# Changing a minibinder against a SUF system NifU family protein

The surface covered by the binder was a patch of helices and cysteine-bearing loops on a SUF system NifU family Fe-S cluster assembly protein. It mixed hydrophobic side chains with several arginines. All structures and outcomes here were computed, and none was measured in an assay.

Target sequence: MAAGPSPVEDELYREIILDHWRNPRRKGHLEPADVTVEGYNPLCGDEVLLTMRVREGSVEAIAFDGHGCSISRASASMMCEGVDGLSVADAADLVRRFKAMMLEGAGAEDLGDLEALQGVARIPLRIKCAVLPWNALLEGLERGEGTVTTEEGPLS

Starting minibinder, 80 residues: SRERRERFFERFVERAEELGLDDNITAREFDEVFEELWEEVEEELTEEERENEEYVKFAIMLEMAILWTVYQERRRARRR

Modelled complex:
Amino acid sequence: MAAGPSPVEDELYREIILDHWRNPRRKGHLEPADVTVEGYNPLCGDEVLLTMRVREGSVEAIAFDGHGCSISRASASMMCEGVDGLSVADAADLVRRFKAMMLEGAGAEDLGDLEALQGVARIPLRIKCAVLPWNALLEGLERGEGTVTTEEGPLS
Amino acid sequence: SRERRERFFERFVERAEELGLDDNITAREFDEVFEELWEEVEEELTEEERENEEYVKFAIMLEMAILWTVYQERRRARRR
């Protein structure tokens, strides 16, 4: 039964996205933070600010702030909720799986609320909105400490 | 409704062309055209839709983005 989403499933996915936009999880700014990342998408003007604490190889806490469309904000909310408490390795793996869904047409197995963003992969204009926070997260995980600024494509 | 969606998309395309926007339209430009035209759709909303306007607006925005994507793919195919 691998047909595309039914009308009922599409409606549920939209509600999940709107819920994360209206009621963002982990919106804010951590103090103190081990890593701060500023991500920017020049095509739509979206900005994300990530702050996180990494302890003993795990994402102990993470928060996001910034200005963005409903899709980038919902994606950041889902991301922060999903990576909180994961090891750095598991968080990086989640980034890989999410990006595979968005960029390569991979399925949404074990992605939880992130499955709601699968339909956005059909909208090239919005794919970069959805992936912006995830690229910022990956940069932060790779640096491990300090402040990083990154910029999305087509310039990336 | 399907008729409302089709009329709105036709107007979206017409307005984008008036502004010189094409298959390279940015998400910001798309959203600006969408917001400009939203006032007209807003007047056609049912009472039920008005009670949940943020959801309806988001759903219509996604539908327009999908239709625009298909429209661009068809234009590219014809140029081949």

The binder's fourth helix ran along the target's R14, E15, I17, L18, W21, R22, S70 and I71 and reached I123, P124 and R126. Its second helix met the target's C44, L125 and R126. Each step made changes to the binder and was compared with the baseline, the best design up to that point.

## Step 1: R28Q+M61F

Binder R28, in the second helix, rested against the target's C44, and M61, in the fourth, against R126. With glutamine and phenylalanine in their places, the modelled interface deteriorated. F61 still met the target's R126, but Q28 only grazed L43. The shorter glutamine may have lacked the reach to cover C44, though the rigid ring at 61 could also have contributed.

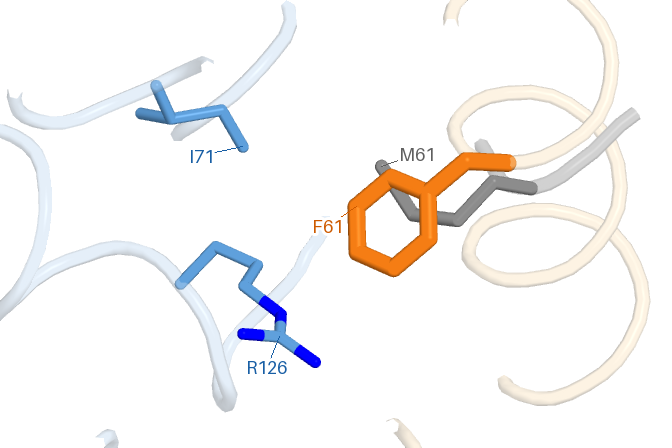
M61F beside target I71 and R126, with the old side chain in gray, the new one in orange and target residues in blue. These views use one predicted model apiece and draw its polar contacts as dashes; the text follows the consensus of the predictions, so the two can differ.

## Step 2: T26D+F30A+F58L

Binder loop residue T26 brushed the target's L43 and L125, F30 leaned on L125, and F58 sat among R14, I17, L18, S70 and I71. The variant was a poorer predicted binder and could not be placed reliably on the target. Removing both aromatic rings probably sacrificed hydrophobic burial, while aspartate put a charge near leucines.

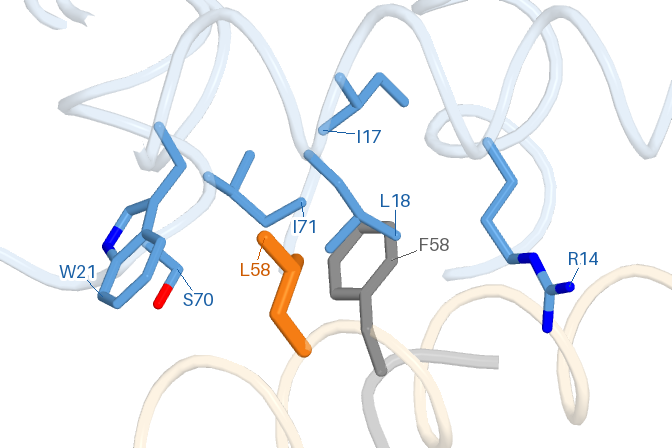
F58L with target R14, I17, L18, W21, S70 and I71.

## Step 3: A27Q+F58W

Binder A27 lightly touched the target's L43, C44, L125 and R126, while F58 occupied the patch around I17, L18 and I71. Enlarging both gave a design that underperformed badly in silico. Its docking was uncertain, so crowding at either site was only a plausible explanation.

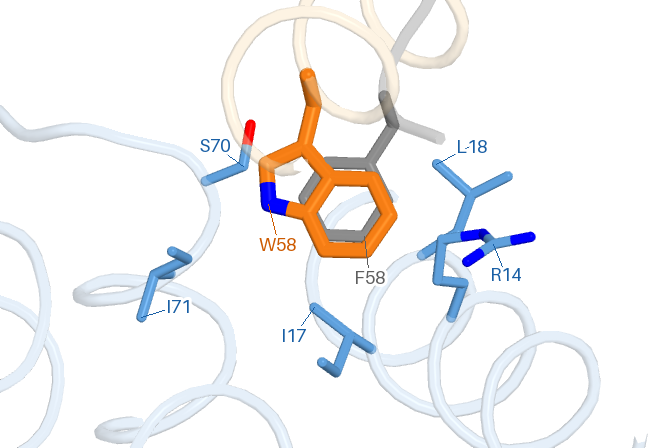
F58W with target R14, I17, L18, S70 and I71.

## Step 4: R28F+A59Y

Aromatic rings replaced binder R28, which lay against the target's C44, and A59, which just reached R14. The modelled interaction got weaker, and no dependable binding geometry emerged. Tyrosine may have been too bulky so close to the target's R14, or phenylalanine a poor substitute for a flexible arginine.

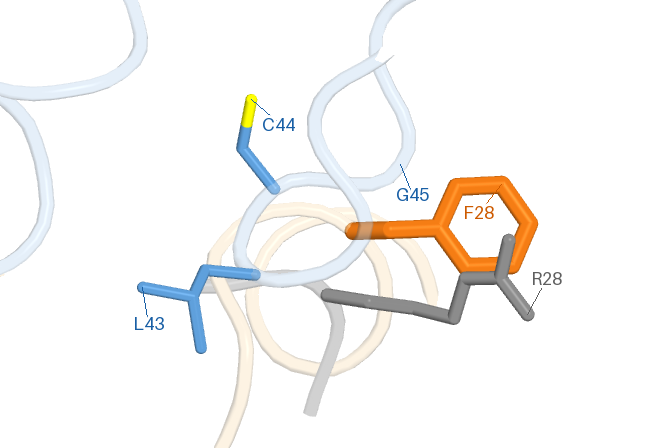
R28F near target L43, C44 and G45.

## Step 5: R28E+Y55E+T69D

Acidic residues replaced binder R28, Y55 and T69, which had contacted the target's C44, its E15 and L18, and its P124, respectively. These changes were expected to reduce affinity. The model did not settle on a convincing complex. Glutamate at 55 would have lost the ring against the target's L18 and faced a like charge in E15, one possible cause among several.

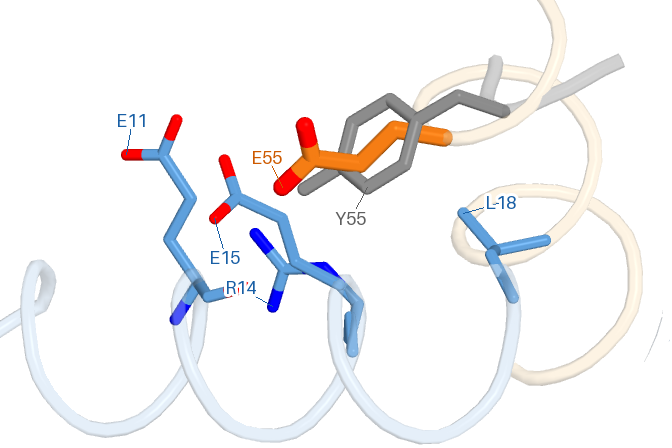
Y55E with target E11, R14, E15 and L18.

## Step 6: A27V+F58N+A59V

Binder A27, close to the target's C44 and L125, and A59, close to R14, became valines, while F58, against I17, L18 and I71, became asparagine. The modelled interface deteriorated sharply, leaving the binder's placement unresolved. A small polar amide would have covered that hydrophobic patch poorly, and the branched valines may have added crowding.

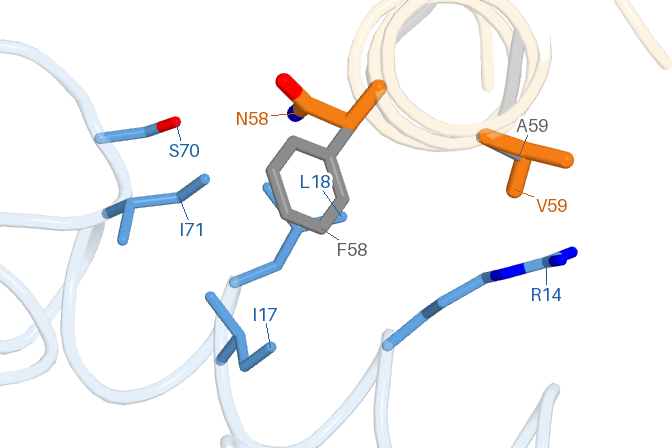
F58N+A59V, laid onto the earlier design's pose, with target R14, I17, L18, S70 and I71.

## Step 7: F30K+E63V+A65V

Binder F30 contacted the target's L125 and A65 its I123, whereas E63 had no consistent partner. The result was a far poorer predicted binder, with no trustworthy arrangement of the chains. Lysine likely suited the target's L125 less than a ring did, and valine at 65 may have pressed too close to I123.

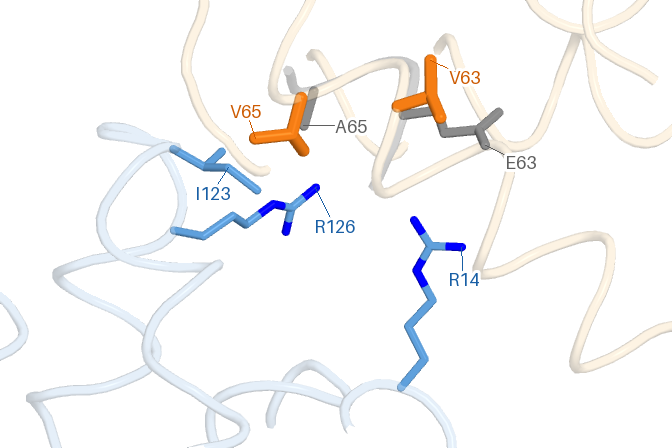
A65V+E63V, laid onto the earlier design's pose, with target R14, I123 and R126.

## Step 8: A59S+E63D+A65G

All three changes fell in the binder's fourth helix, where A59 grazed the target's R14, E63 made no lasting contact and A65 rested on I123. The modelled interaction got much stronger, and this design became the baseline.

S59 hydrogen-bonded to the target's R14, including a bond involving the backbone, and D63 formed a salt bridge with the same arginine. G65 only brushed I123. One helical turn apart, serine and aspartate apparently offered well-placed oxygens to a hydrogen-bond donor with a positive charge. Glycine may also have let the helix sit closer, and no change could be credited alone.

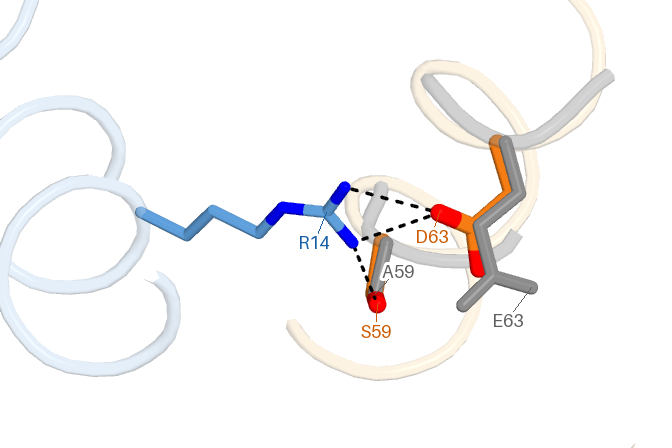
A59S+E63D beside target R14.

## Step 9: Y55H+F58E

Binder Y55 lay across the target's R14, E15 and L18, with F58 next to it against I17, L18 and I71. Predicted affinity fell steeply. H55 hydrogen-bonded to the target's E15 and E58 to S70, and binder L62 picked up I71. However, position 58 lost the target's R14, I17 and I71, suggesting that new polar bonds could not repay the loss of a buried ring.

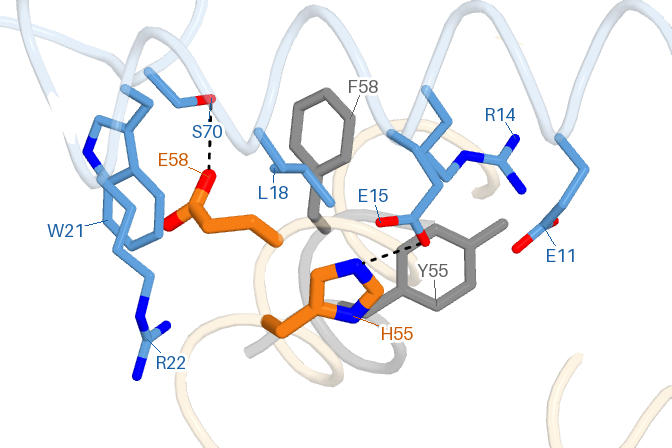
F58E+Y55H with target R14, E15, L18, W21 and S70.

## Step 10: R5L+I66L

Binder R5, in the first helix, had no regular contact with the target, and I66, in the fourth, touched I123. With leucine at both positions, the design outperformed the baseline in silico and replaced it.

L66 kept the target's I123 and also reached V8 and R122, while L5 stayed out of the interface. Binder S59 traded a hydrogen bond for close packing against the target's R14 but kept the backbone bond. Leucine branches farther from the backbone than isoleucine, which probably helped it span this patch, although an indirect effect of R5L remained possible.

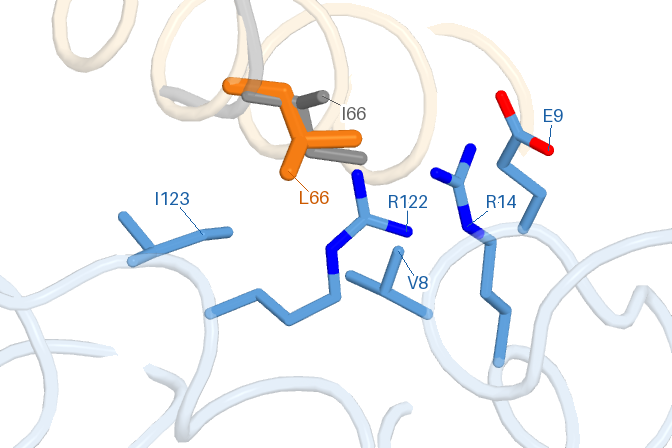
I66L with target V8, E9, R14, R122 and I123.

## Step 11: I25M+Y55F

Binder loop residue I25 skimmed the target's L125, and Y55 now covered E11, R14, E15 and L18. Although both changes were conservative, the modelled interface deteriorated greatly. The binder adopted a different pose, in which neither new residue held a contact. The tyrosine hydroxyl may have suited its charged surroundings, or I25 may have shaped the loop.

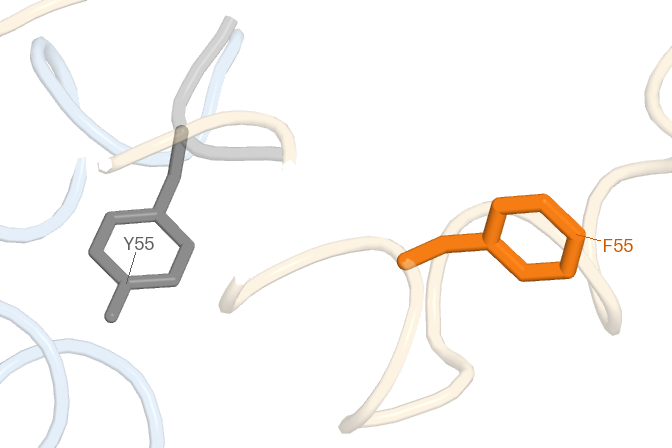
Y55F, with the old binder laid onto the new pose and no target residue near enough to draw.

## Step 12: F58Y+L62R

Binder F58 sat by the target's I17, L18 and I71, and both it and L62 lay against R14. This pair was expected to reduce affinity considerably, and the predicted docking became unreliable. Arginine at 62 would have faced the target's positive R14, and tyrosine would have pushed a hydroxyl into a largely nonpolar site.

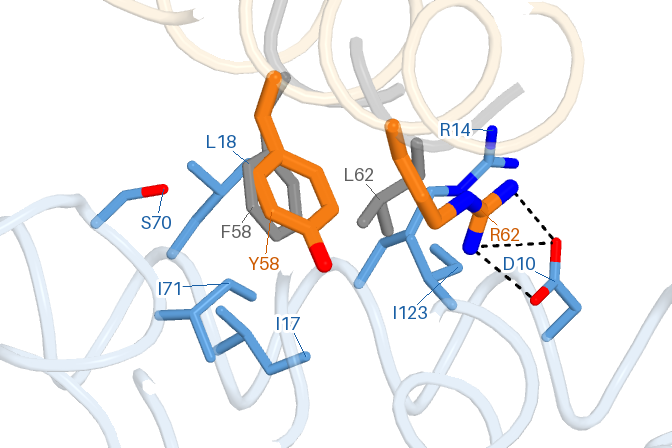
F58Y+L62R with target D10, R14, I17, L18, I71 and I123.

## Step 13: D63L+T69S

Binder D63 held the salt bridge to the target's R14, and T69 touched P124. The variant underperformed by a wide margin in silico. S69 still met the target's P124, but L63 found no partner. Binder S59 swapped its backbone bond to the target's R14 for another hydrogen bond, while R28 lost the target's C44 and L66 lost its I123. Removing the salt bridge plausibly loosened the wider interface.

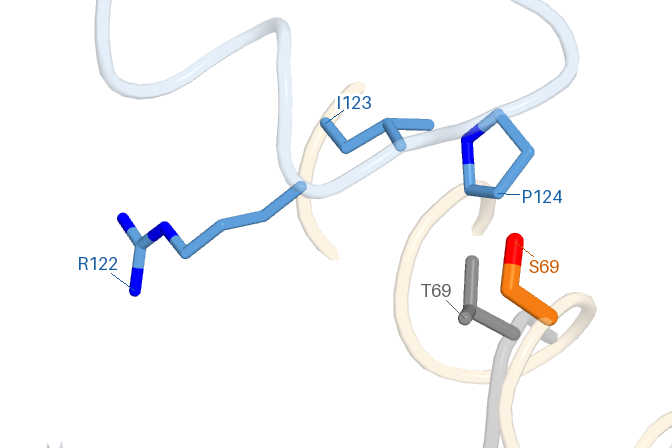
T69S with target R122, I123 and P124.

## Step 14: R28K+D63Y

Binder R28 lay against the target's C44, and D63 paired with R14. The modelled interaction got weaker. K28 preserved the C44 contact, whereas Y63 did not engage the target. Binder Y55 and S59 gained hydrogen bonds to the target's R14, but the S59 backbone bond disappeared, as did the packing of E54 against target R22 and L66 against target V8. As in step 13, the missing carboxylate seemed the likelier cause.

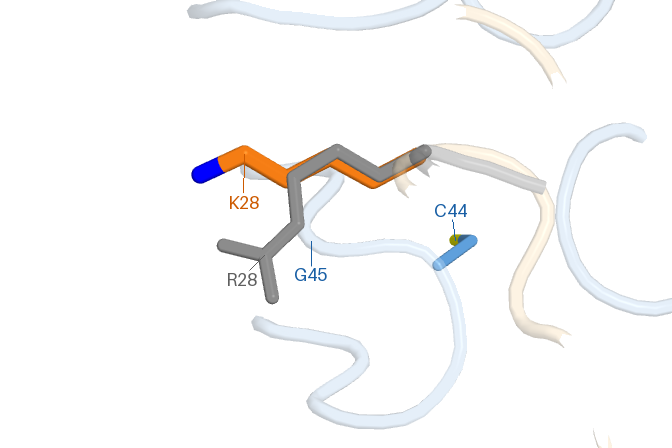
R28K beside target C44 and G45.

## Step 15: A27V+D31Y

In the binder's second helix, A27 lightly touched the target's C44, L125, R126 and C129, and D31 formed a salt bridge with R126. The design was a much poorer predicted binder, whose position on the target stayed uncertain. Tyrosine could not replace the charge pairing, and valine may have crowded the space near the cysteines.

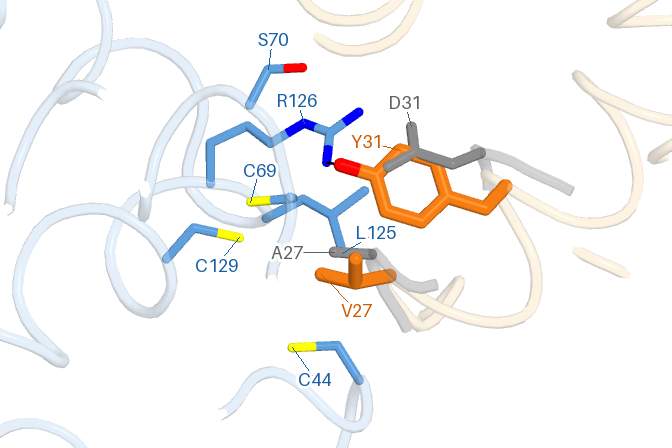
A27V+D31Y with target C44, C69, S70, L125, R126 and C129.

## Step 16: I25M+E54D+Y55F

Binder I25 grazed the target's L125, E54 formed a salt bridge with R22, and Y55 covered E11, R14, E15 and L18. The modelled interface deteriorated severely. The pose shifted, and all three new residues lacked stable contacts. Because I25M+Y55F had already done similar damage, little could be learned about shortening E54.

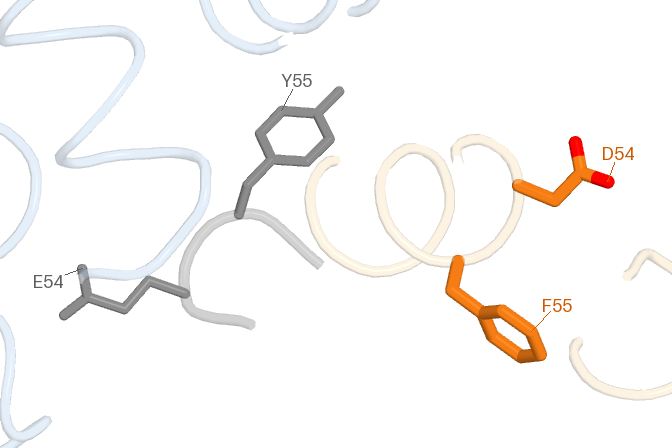
Y55F+E54D, with the old binder laid onto the new pose and no target residue near enough to draw.

## Step 17: I25M+F58L+I60L

Binder I25 sat at the edge of the target's L125, F58 filled the site around I17 and L18, and I60 had no persistent contact. The modelled interaction got far weaker. In an altered pose, L60 took over the target's R14, I17 and L18, while M25 and L58 were disengaged. Losing the ring may have let another face of the helix turn inward, though I25M was present in every step with a clearly changed pose.

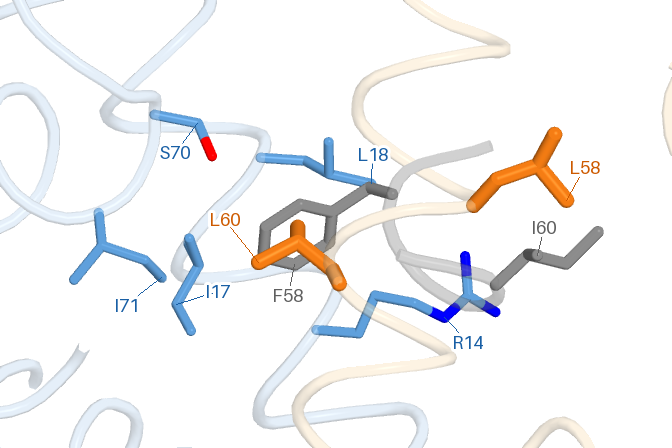
F58L+I60L with target R14, I17, L18, S70 and I71.

## Step 18: A27I+S59E

Binder A27 made light contact with the target's C44, L125, R126 and C129, and S59 had its backbone bond to R14. The variant underperformed heavily in silico. I27 fitted against the target's C44, L125 and C129, but E59 only grazed R14 despite its opposite charge. Glutamate was perhaps too long for that position, and the extra bulk at 27 either failed to compensate or added strain.

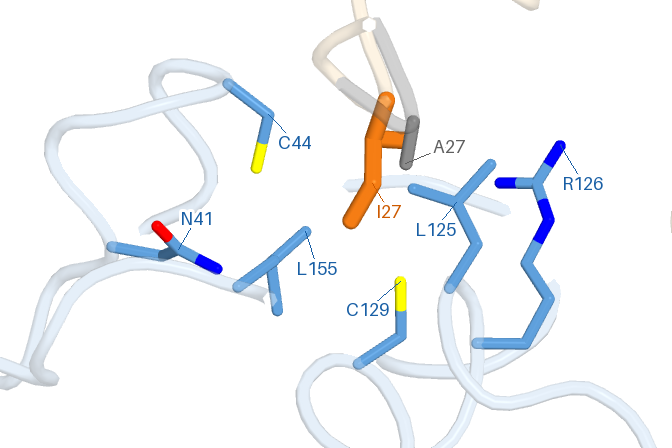
A27I with target N41, C44, L125, R126 and C129.

## The final design

The best design came from step 10 and carried R5L+A59S+E63D+A65G+I66L. It was a far better predicted binder than the start, with a confidently modelled interface.

Final sequence: SRERLERFFERFVERAEELGLDDNITAREFDEVFEELWEEVEEELTEEERENEEYVKFSIMLDMGLLWTVYQERRRARRR

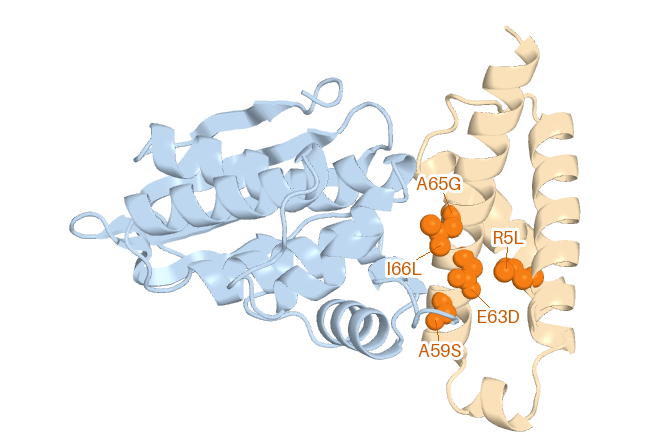
The whole final complex, with the target in pale blue, the binder in pale orange and side chains that differ from the start as orange spheres.

## What the predictions favored

Every step combined changes, so preferences at single positions remained inferences. The predictions favored surrounding the target's R14 with a small serine at binder position 59, aspartate at 63, and the nonpolar surfaces of Y55, F58 and L62. Phenylalanine at 58 also covered the target's I17, L18 and I71, and every variant replacing it fared worse. Leucine at 66, beside glycine at 65, suited the target's V8, R122 and I123.

Around this core, the favored design kept acidic E54 and D31 opposite the target's R22 and R126. Binder T26 and R28 covered the target's C44 loop, F30 its L125 and T69 its P124.

The predictions argued against larger residues at binder positions 27 and 59, uncharged replacements for D31 or D63, an acid at 55 or 58, and a positive charge at 62. I25M with Y55F was also disfavored. Extra hydrogen bonds did not rescue designs that gave up the central ring or the salt bridge to the target's R14.